Student: The target is a DUF2185 domain-containing protein: MSFPDNLSVITCRCVLEAKKPVLFVSHSGGDWQMYCDDANHDFEDEEAIKSELIVVHVAHLVAQDATLNDIADLPVDMGAERSQISGSWIRFENTDEV

The starting design is a 79-residue minibinder: MLSKREQIVAKLREILRIIRNSGVSSAVFILARYYLLRIGRGKKDSIEQVRILAERFIKSEKNKKRVFELLREIRAILN

A model of the two together, with the target as the first chain:
């Protein structure tokens, strides 16, 4: 139960910098998004948004937090969330598309 | 006779469609989509974040007002 080698995901800067854990994950349309589940991301302008949303290999995030492997089998069009890094993942159907 | 869940999902999809068709950048769209997914999970605080994104980045007053209206309806259902 691991992610494919060199899979690219979208994350936020606070996760990349290991300031906050991944708490909210979406697998939609072949894209993976992995966020800290904080509503307070900076989006004052487009450059701030671009600097906040970062594409990385998922292996970098797994090296920071191996519990991400627990949802490596998350099907397309599903998401997963947890309340804290050691918490259980709750899986749900995405609302945004097929 | 849609359930509350079905009403919210329909409104979230319409908001996403409007934002997609409002000429916003990919980065703005991706962030809006994230917040809309959070609203679908009952995270009410993301309603304000989508409103701010629409206010700042949608130029069409018609499209912006429609997004605001849908967000108000979602808030009413979630309360």
């Amino acid at each position: 139960m691991s992610f494919p080698d060199n899979l690219s995901v979208i994350t936020c800067r606070c996760v990349l910098e290991a300031k906050k854990p991944v708490l909210f994950v979406s697998h939609s349309g072949g894209d993976w998004q992995m966020y800290c589940d904080d509503a307070n991301h900076d989006f004052e302008d487009e450059e701030a948004i671009k600097s906040e949303l970062i594409v990385v290999h998922v292996a970098h995030l797994v090296a920071q937090d191996a519990t991400l492997n627990d949802i490596a089998d998350l099907p397309v069009d599903m998401g997963a969330e947890r309340s804290q890094i050691s918490g259980s993942w709750i899986r749900f159907e995405n609302t945004d598309e097929v | 006779m849609l359930s509350k869940r079905e009403q919210i999902v329909a409104k979230l999809r319409e908001i996403l469609r409007i934002i997609r068709n409002s000429g916003v950048s990919s980065a703005v769209f991706i962030l809006a989509r994230y917040y809309l997914l959070r609203i679908g999970r009952g995270k009410k605080d993301s309603i304000e974040q989508v409103r701010i994104l629409a206010e700042r980045f949608i130029k069409s007053e018609k499209n912006k007002k429609r997004v605001f209206e849908l967000l108000r309806e979602i808030r009413a259902i979630l309360n």

How does it sit?

Tutor: Every structure and binding outcome here is a computational prediction, with no assay behind it. Binder helix 2 lays Y34, L37, R38 and R41 against target F24, with salt bridges to target D37 and E81. Helix 3 covers target F43, and helix 1 meets target T95 and D96.

Student: Estimate whether K62E+A76E improves, impairs, or maintains binding.

Tutor: Likely maintains. Both positions lie on helix 4, without lasting target contact before or after. The start remains the parent sequence, the best so far on which each candidate is built.

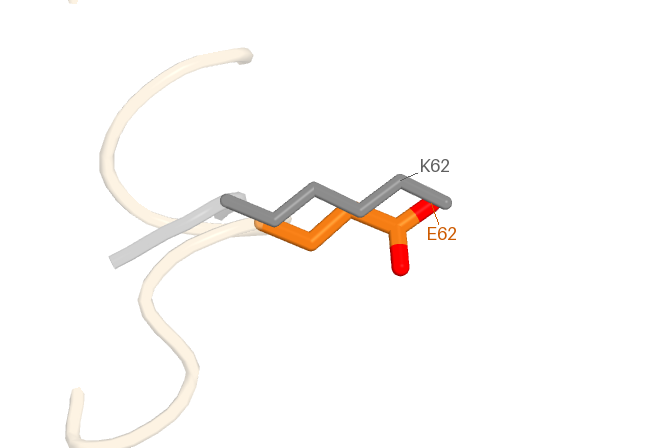
K62E, with no target residue nearby; close-ups show old side chains gray, new ones orange and target residues blue. These views use one predicted model apiece and draw its polar contacts as dashes; the text goes by what most predictions agree on, which may be fewer bonds.

Student: Is L37R expected to be affinity-enhancing or affinity-reducing?

Tutor: Expected to be strongly reducing. Leucine rests against target F24, N94 and D96, whereas arginine hydrogen-bonds to target S26 and S28 and touches V98. Binder R33 loses its salt bridge to target D96, so the new bonds may not repay the losses.

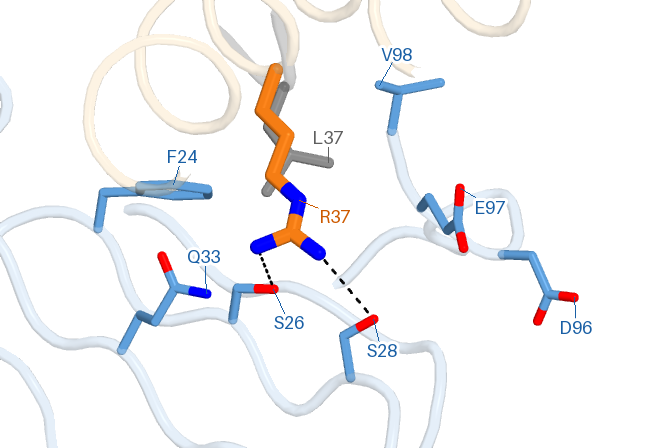
L37R with target F24, S26, S28, D96 and V98.

Student: Predict the consequence of L31A for target engagement.

Tutor: Probably no change. This helix 2 position keeps target F43 and releases I49, suggesting that leucine's bulk is dispensable.

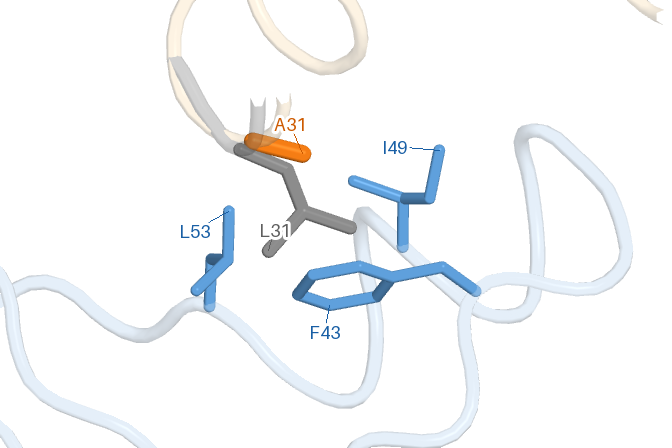
L31A with target F43, I49 and L53.

Student: Does K43R+Q49N+R75L improve, impair, or maintain binding?

Tutor: Likely maintains. Loop residue 43 stays positive and still pairs with target D37 and E81. The shorter amide at 49 still bonds to the backbone of target A39, and position 75 stays off the interface.

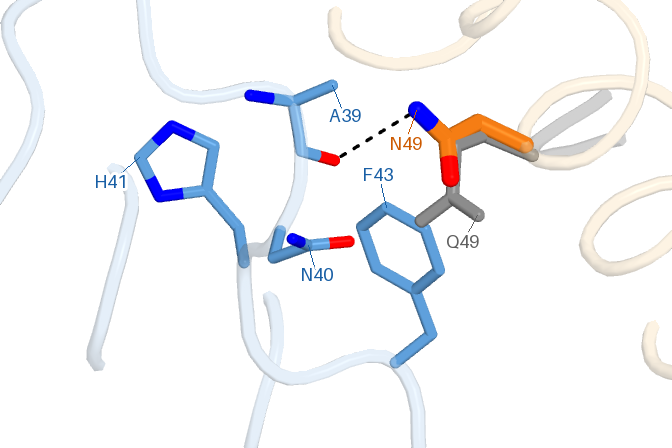
Q49N with target A39 and F43.

Student: Should L37R+I52M enhance or reduce affinity?

Tutor: It is expected to reduce it. R37 again reaches target S26 and S28 while R33 loses target D96. On helix 3, methionine also gives up isoleucine's contact with target F43.

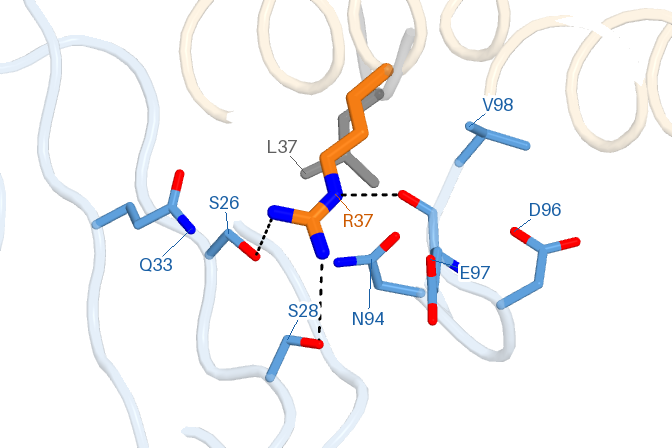
L37R with target S26, S28, D96 and V98.

Student: What does L16K+L37R do to engagement?

Tutor: Probably weakens it. Position 16 on helix 1 shifts from target D96 to V98, and R37 bonds to target Q33. Binder positions 34, 37 and 38 all leave target F24, a plausible cost.

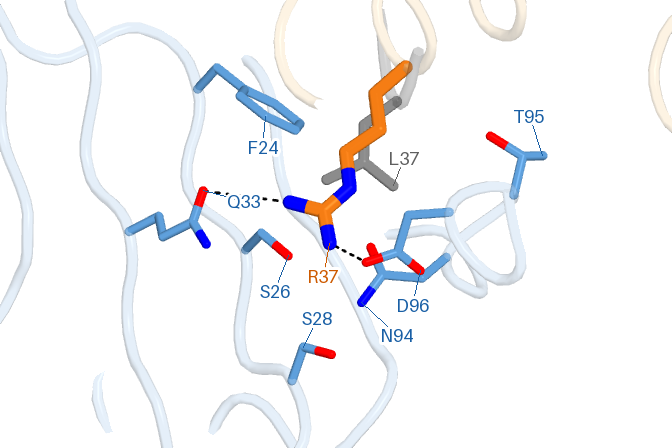
L37R with target F24, Q33 and D96.

Student: Estimate the effect of L31A+L37R+E69K on binding.

Tutor: Likely improves, and this becomes the parent sequence. R37 bonds to target S26, Q33 and the D96 backbone. A31 retains target F43 and I49, A27 gains target K50, and K69 stays off the interface. Perhaps a smaller residue 31 lets helix 2 settle to suit arginine, but this candidate doesn't separate that from an effect of E69K.

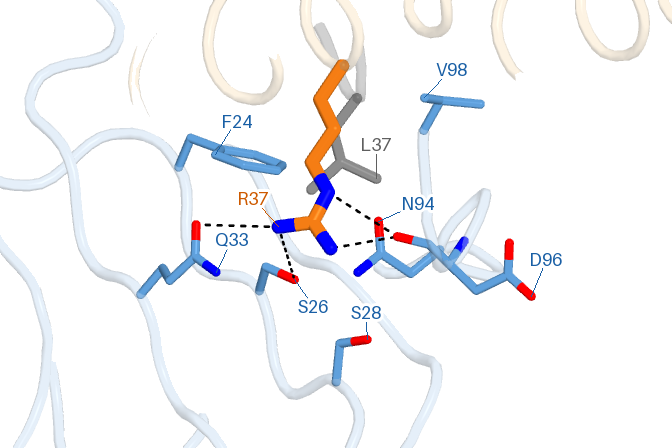
L37R with target S26, Q33, D96 and V98.

Student: Is L16K expected to be enhancing or reducing here?

Tutor: Expected to be enhancing, and it joins the parent sequence. Leucine lies against target E97 and V98, while lysine hydrogen-bonds to the target backbone at D96 and V98. A positive donor plausibly suits this acidic tail, though it doesn't rescue L37R in the starting design.

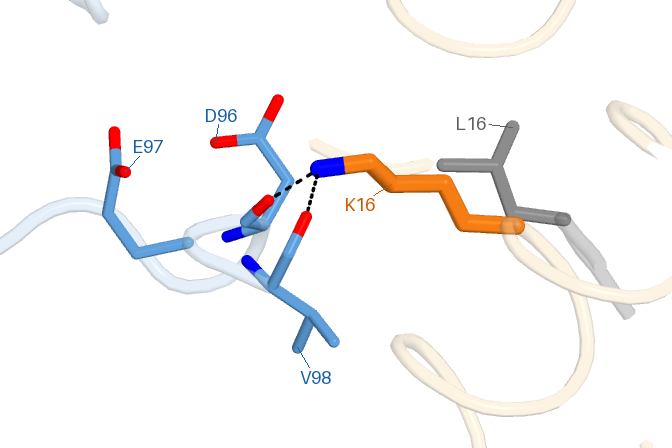
L16K with target D96, E97 and V98.

Student: Predict the consequence of R37L+K43R+A76E.

Tutor: Probably much weaker engagement. Leucine still meets target F24 but cannot keep arginine's hydrogen bond to target Q33 or salt bridge to D96. R43 gains salt bridges to target D37 and E81, and E76 makes no lasting contact. Since K43R and A76E appear in neutral candidates earlier, losing R37 is the likeliest cause.

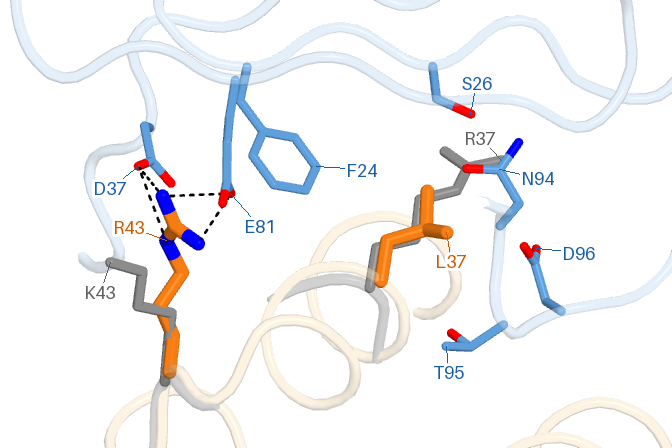
R37L+K43R with target F24, D37, E81 and D96.

Student: Would V9A+Y35M improve, impair, or maintain binding?

Tutor: Likely impairs. Position 9 on helix 1 moves from target T95 to D96. On helix 2, methionine keeps target F43 but lacks tyrosine's bond to the target H41 backbone, and V28 loses target E46. Either substitution could be responsible.

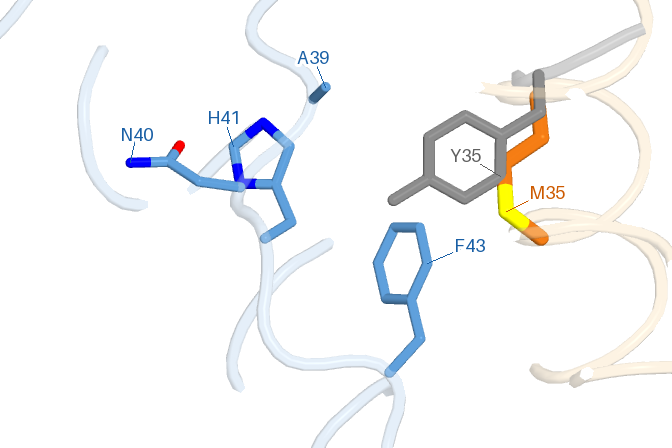
Y35M with target A39, H41 and F43.

Student: Is Y35M+Q49V affinity-enhancing or affinity-reducing?

Tutor: Expected to be enhancing, so both enter the parent sequence. Hydrogen bonds to target H41 and N40 give way to nonpolar contact: M35 against target A39 and F43, and V49 against that same ring. The two may work as a hydrophobic pair, though neither is tried alone.

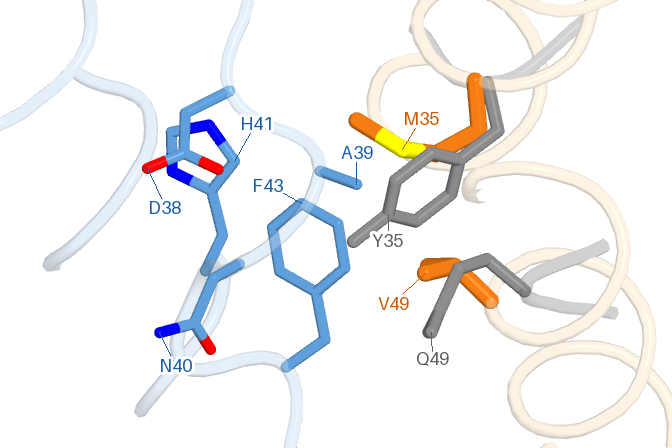
Y35M+Q49V with target A39, N40, H41 and F43.

Student: How does V9R affect engagement?

Tutor: Probably no change. Valine rests on target D96, while arginine only grazes target E93, N94 and T95. R5 loses its salt bridge to target D96, apparently at little cost.

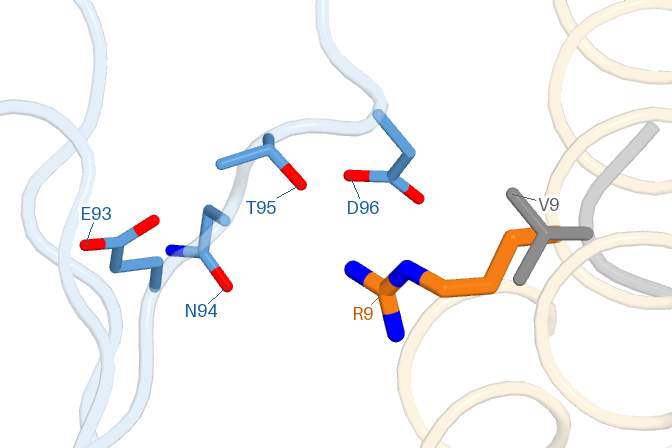
V9R with target E93, N94, T95 and D96.

Student: Estimate how binding responds to V9R+Y34V.

Tutor: It is likely impaired severely. The complex cannot be modelled reliably, so the new contacts are unknown. In the parent sequence, Y34 nestles among target F24, Y35, H41 and L53 and bonds to the target backbone at D37 and D38. With V9R neutral alone, removing that ring and hydroxyl is the probable cause.

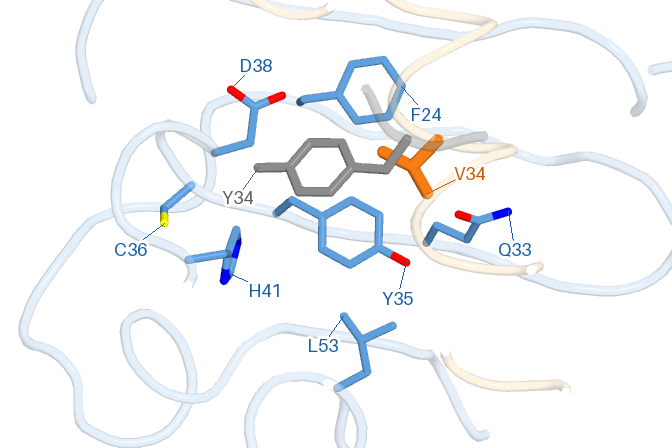
Y34V with target F24, Y35, H41 and L53.

Student: Should Y34R+R38K enhance or reduce affinity?

Tutor: A large reduction is expected, again without a trustworthy arrangement to inspect. Arginine presumably fits the tyrosine's pocket poorly, and lysine may not reproduce R38's hold on target D37. Their shares cannot be separated.

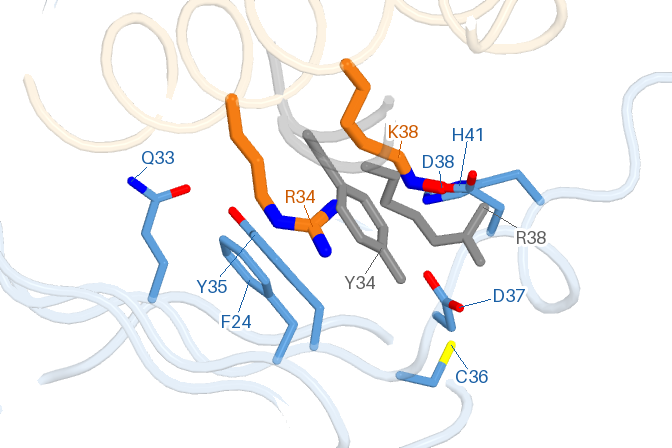
Y34R+R38K with target F24, Y35, D37 and H41.

Student: Predict the consequence of I52M for engagement.

Tutor: Probably no change. In this parent sequence, neither side chain at this helix 3 position stays in touch with the target.

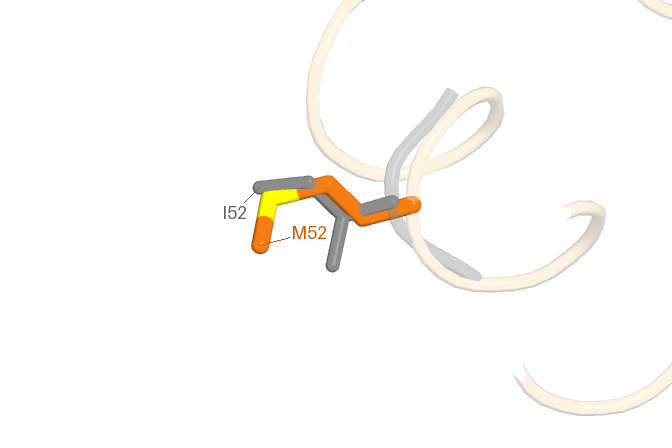
I52M, with no target residue close enough to draw.

Student: Does L12V+I30T improve, impair, or maintain binding?

Tutor: Likely maintains. Position 12 on helix 1 leaves target V98 and only brushes T95. On helix 2, threonine, branched like isoleucine, keeps the contact with target I10.

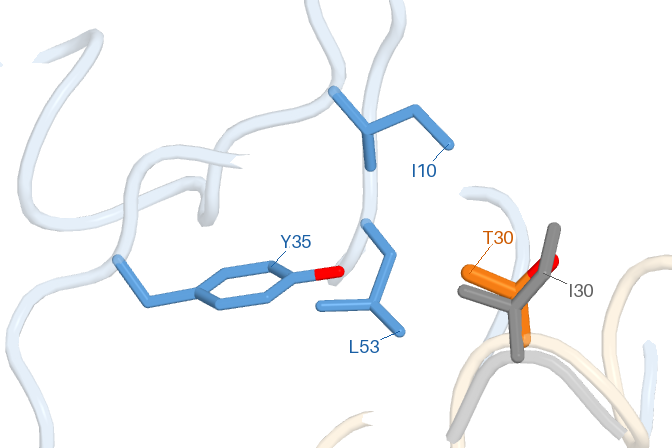
I30T with target I10, Y35 and L53.

Student: Is R38N expected to be enhancing or reducing?

Tutor: Expected to be reducing. Asparagine bonds to the target backbone at D37 and D38 but forfeits the salt bridge to target D37. Charge seems to matter beside this acidic loop.

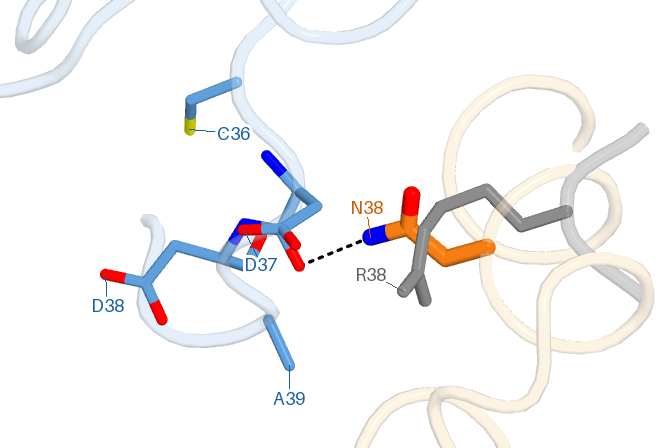
R38N with target D37, D38 and A39.

Student: What does R5H+R13N mean for engagement?

Tutor: Probably no change. H5 lacks arginine's salt bridge to target D96, while N13 keeps the backbone bond to target T95 and adds one to E97. Binder K16 now pairs with target D96, which may compensate.

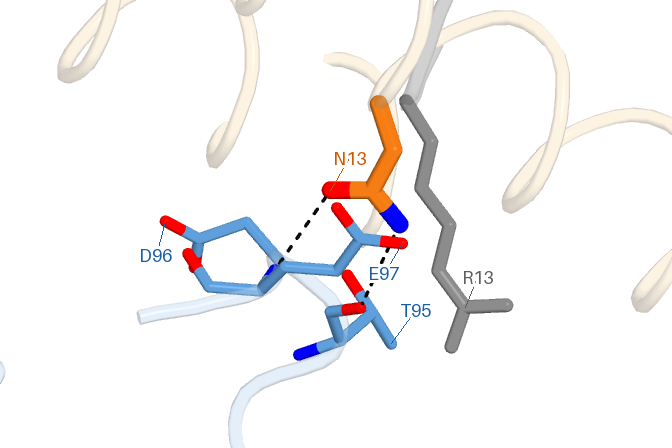
R13N with target T95, D96 and E97.

Student: Which design comes out best?

Tutor: The one carrying L16K+L31A+Y35M+L37R+Q49V+E69K, predicted to bind far better than the start, with a confidently modelled interface: MLSKREQIVAKLREIKRIIRNSGVSSAVFIAARYMLRRIGRGKKDSIEVVRILAERFIKSEKNKKRVFKLLREIRAILN

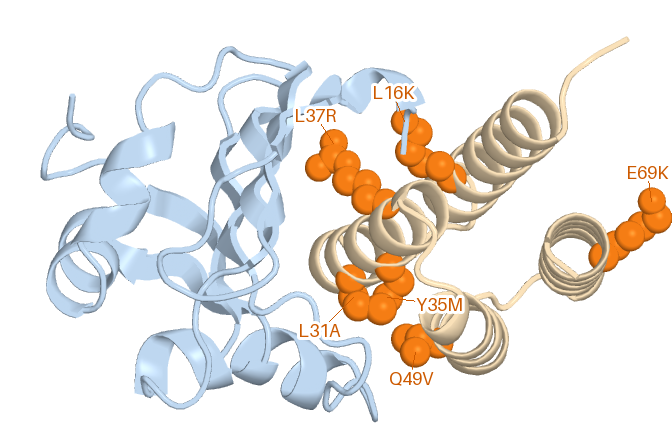
The final complex, target pale blue and binder pale orange, with side chains that differ from the start as orange spheres.

Student: What does this target want from a binder?

Tutor: The predictions favor an interface carried by helix 2, with tyrosine at 34 in the pocket beside target F24 and H41, and arginines at 38 and 41 facing target D37 and E81. Arginine at 37, near target S26 and S28, is favored only with L31A+E69K present. Around target F43, the predictions favor nonpolar side chains, namely binder A31, M35, V49 and L53. Along the target's acidic tail, lysine at 16 helps in that same background, while positions 5, 9, 12 and 13 tolerate some change.

They argue against replacing Y34, neutralizing R38, or assuming that a substitution at 37 behaves alike in every parent sequence.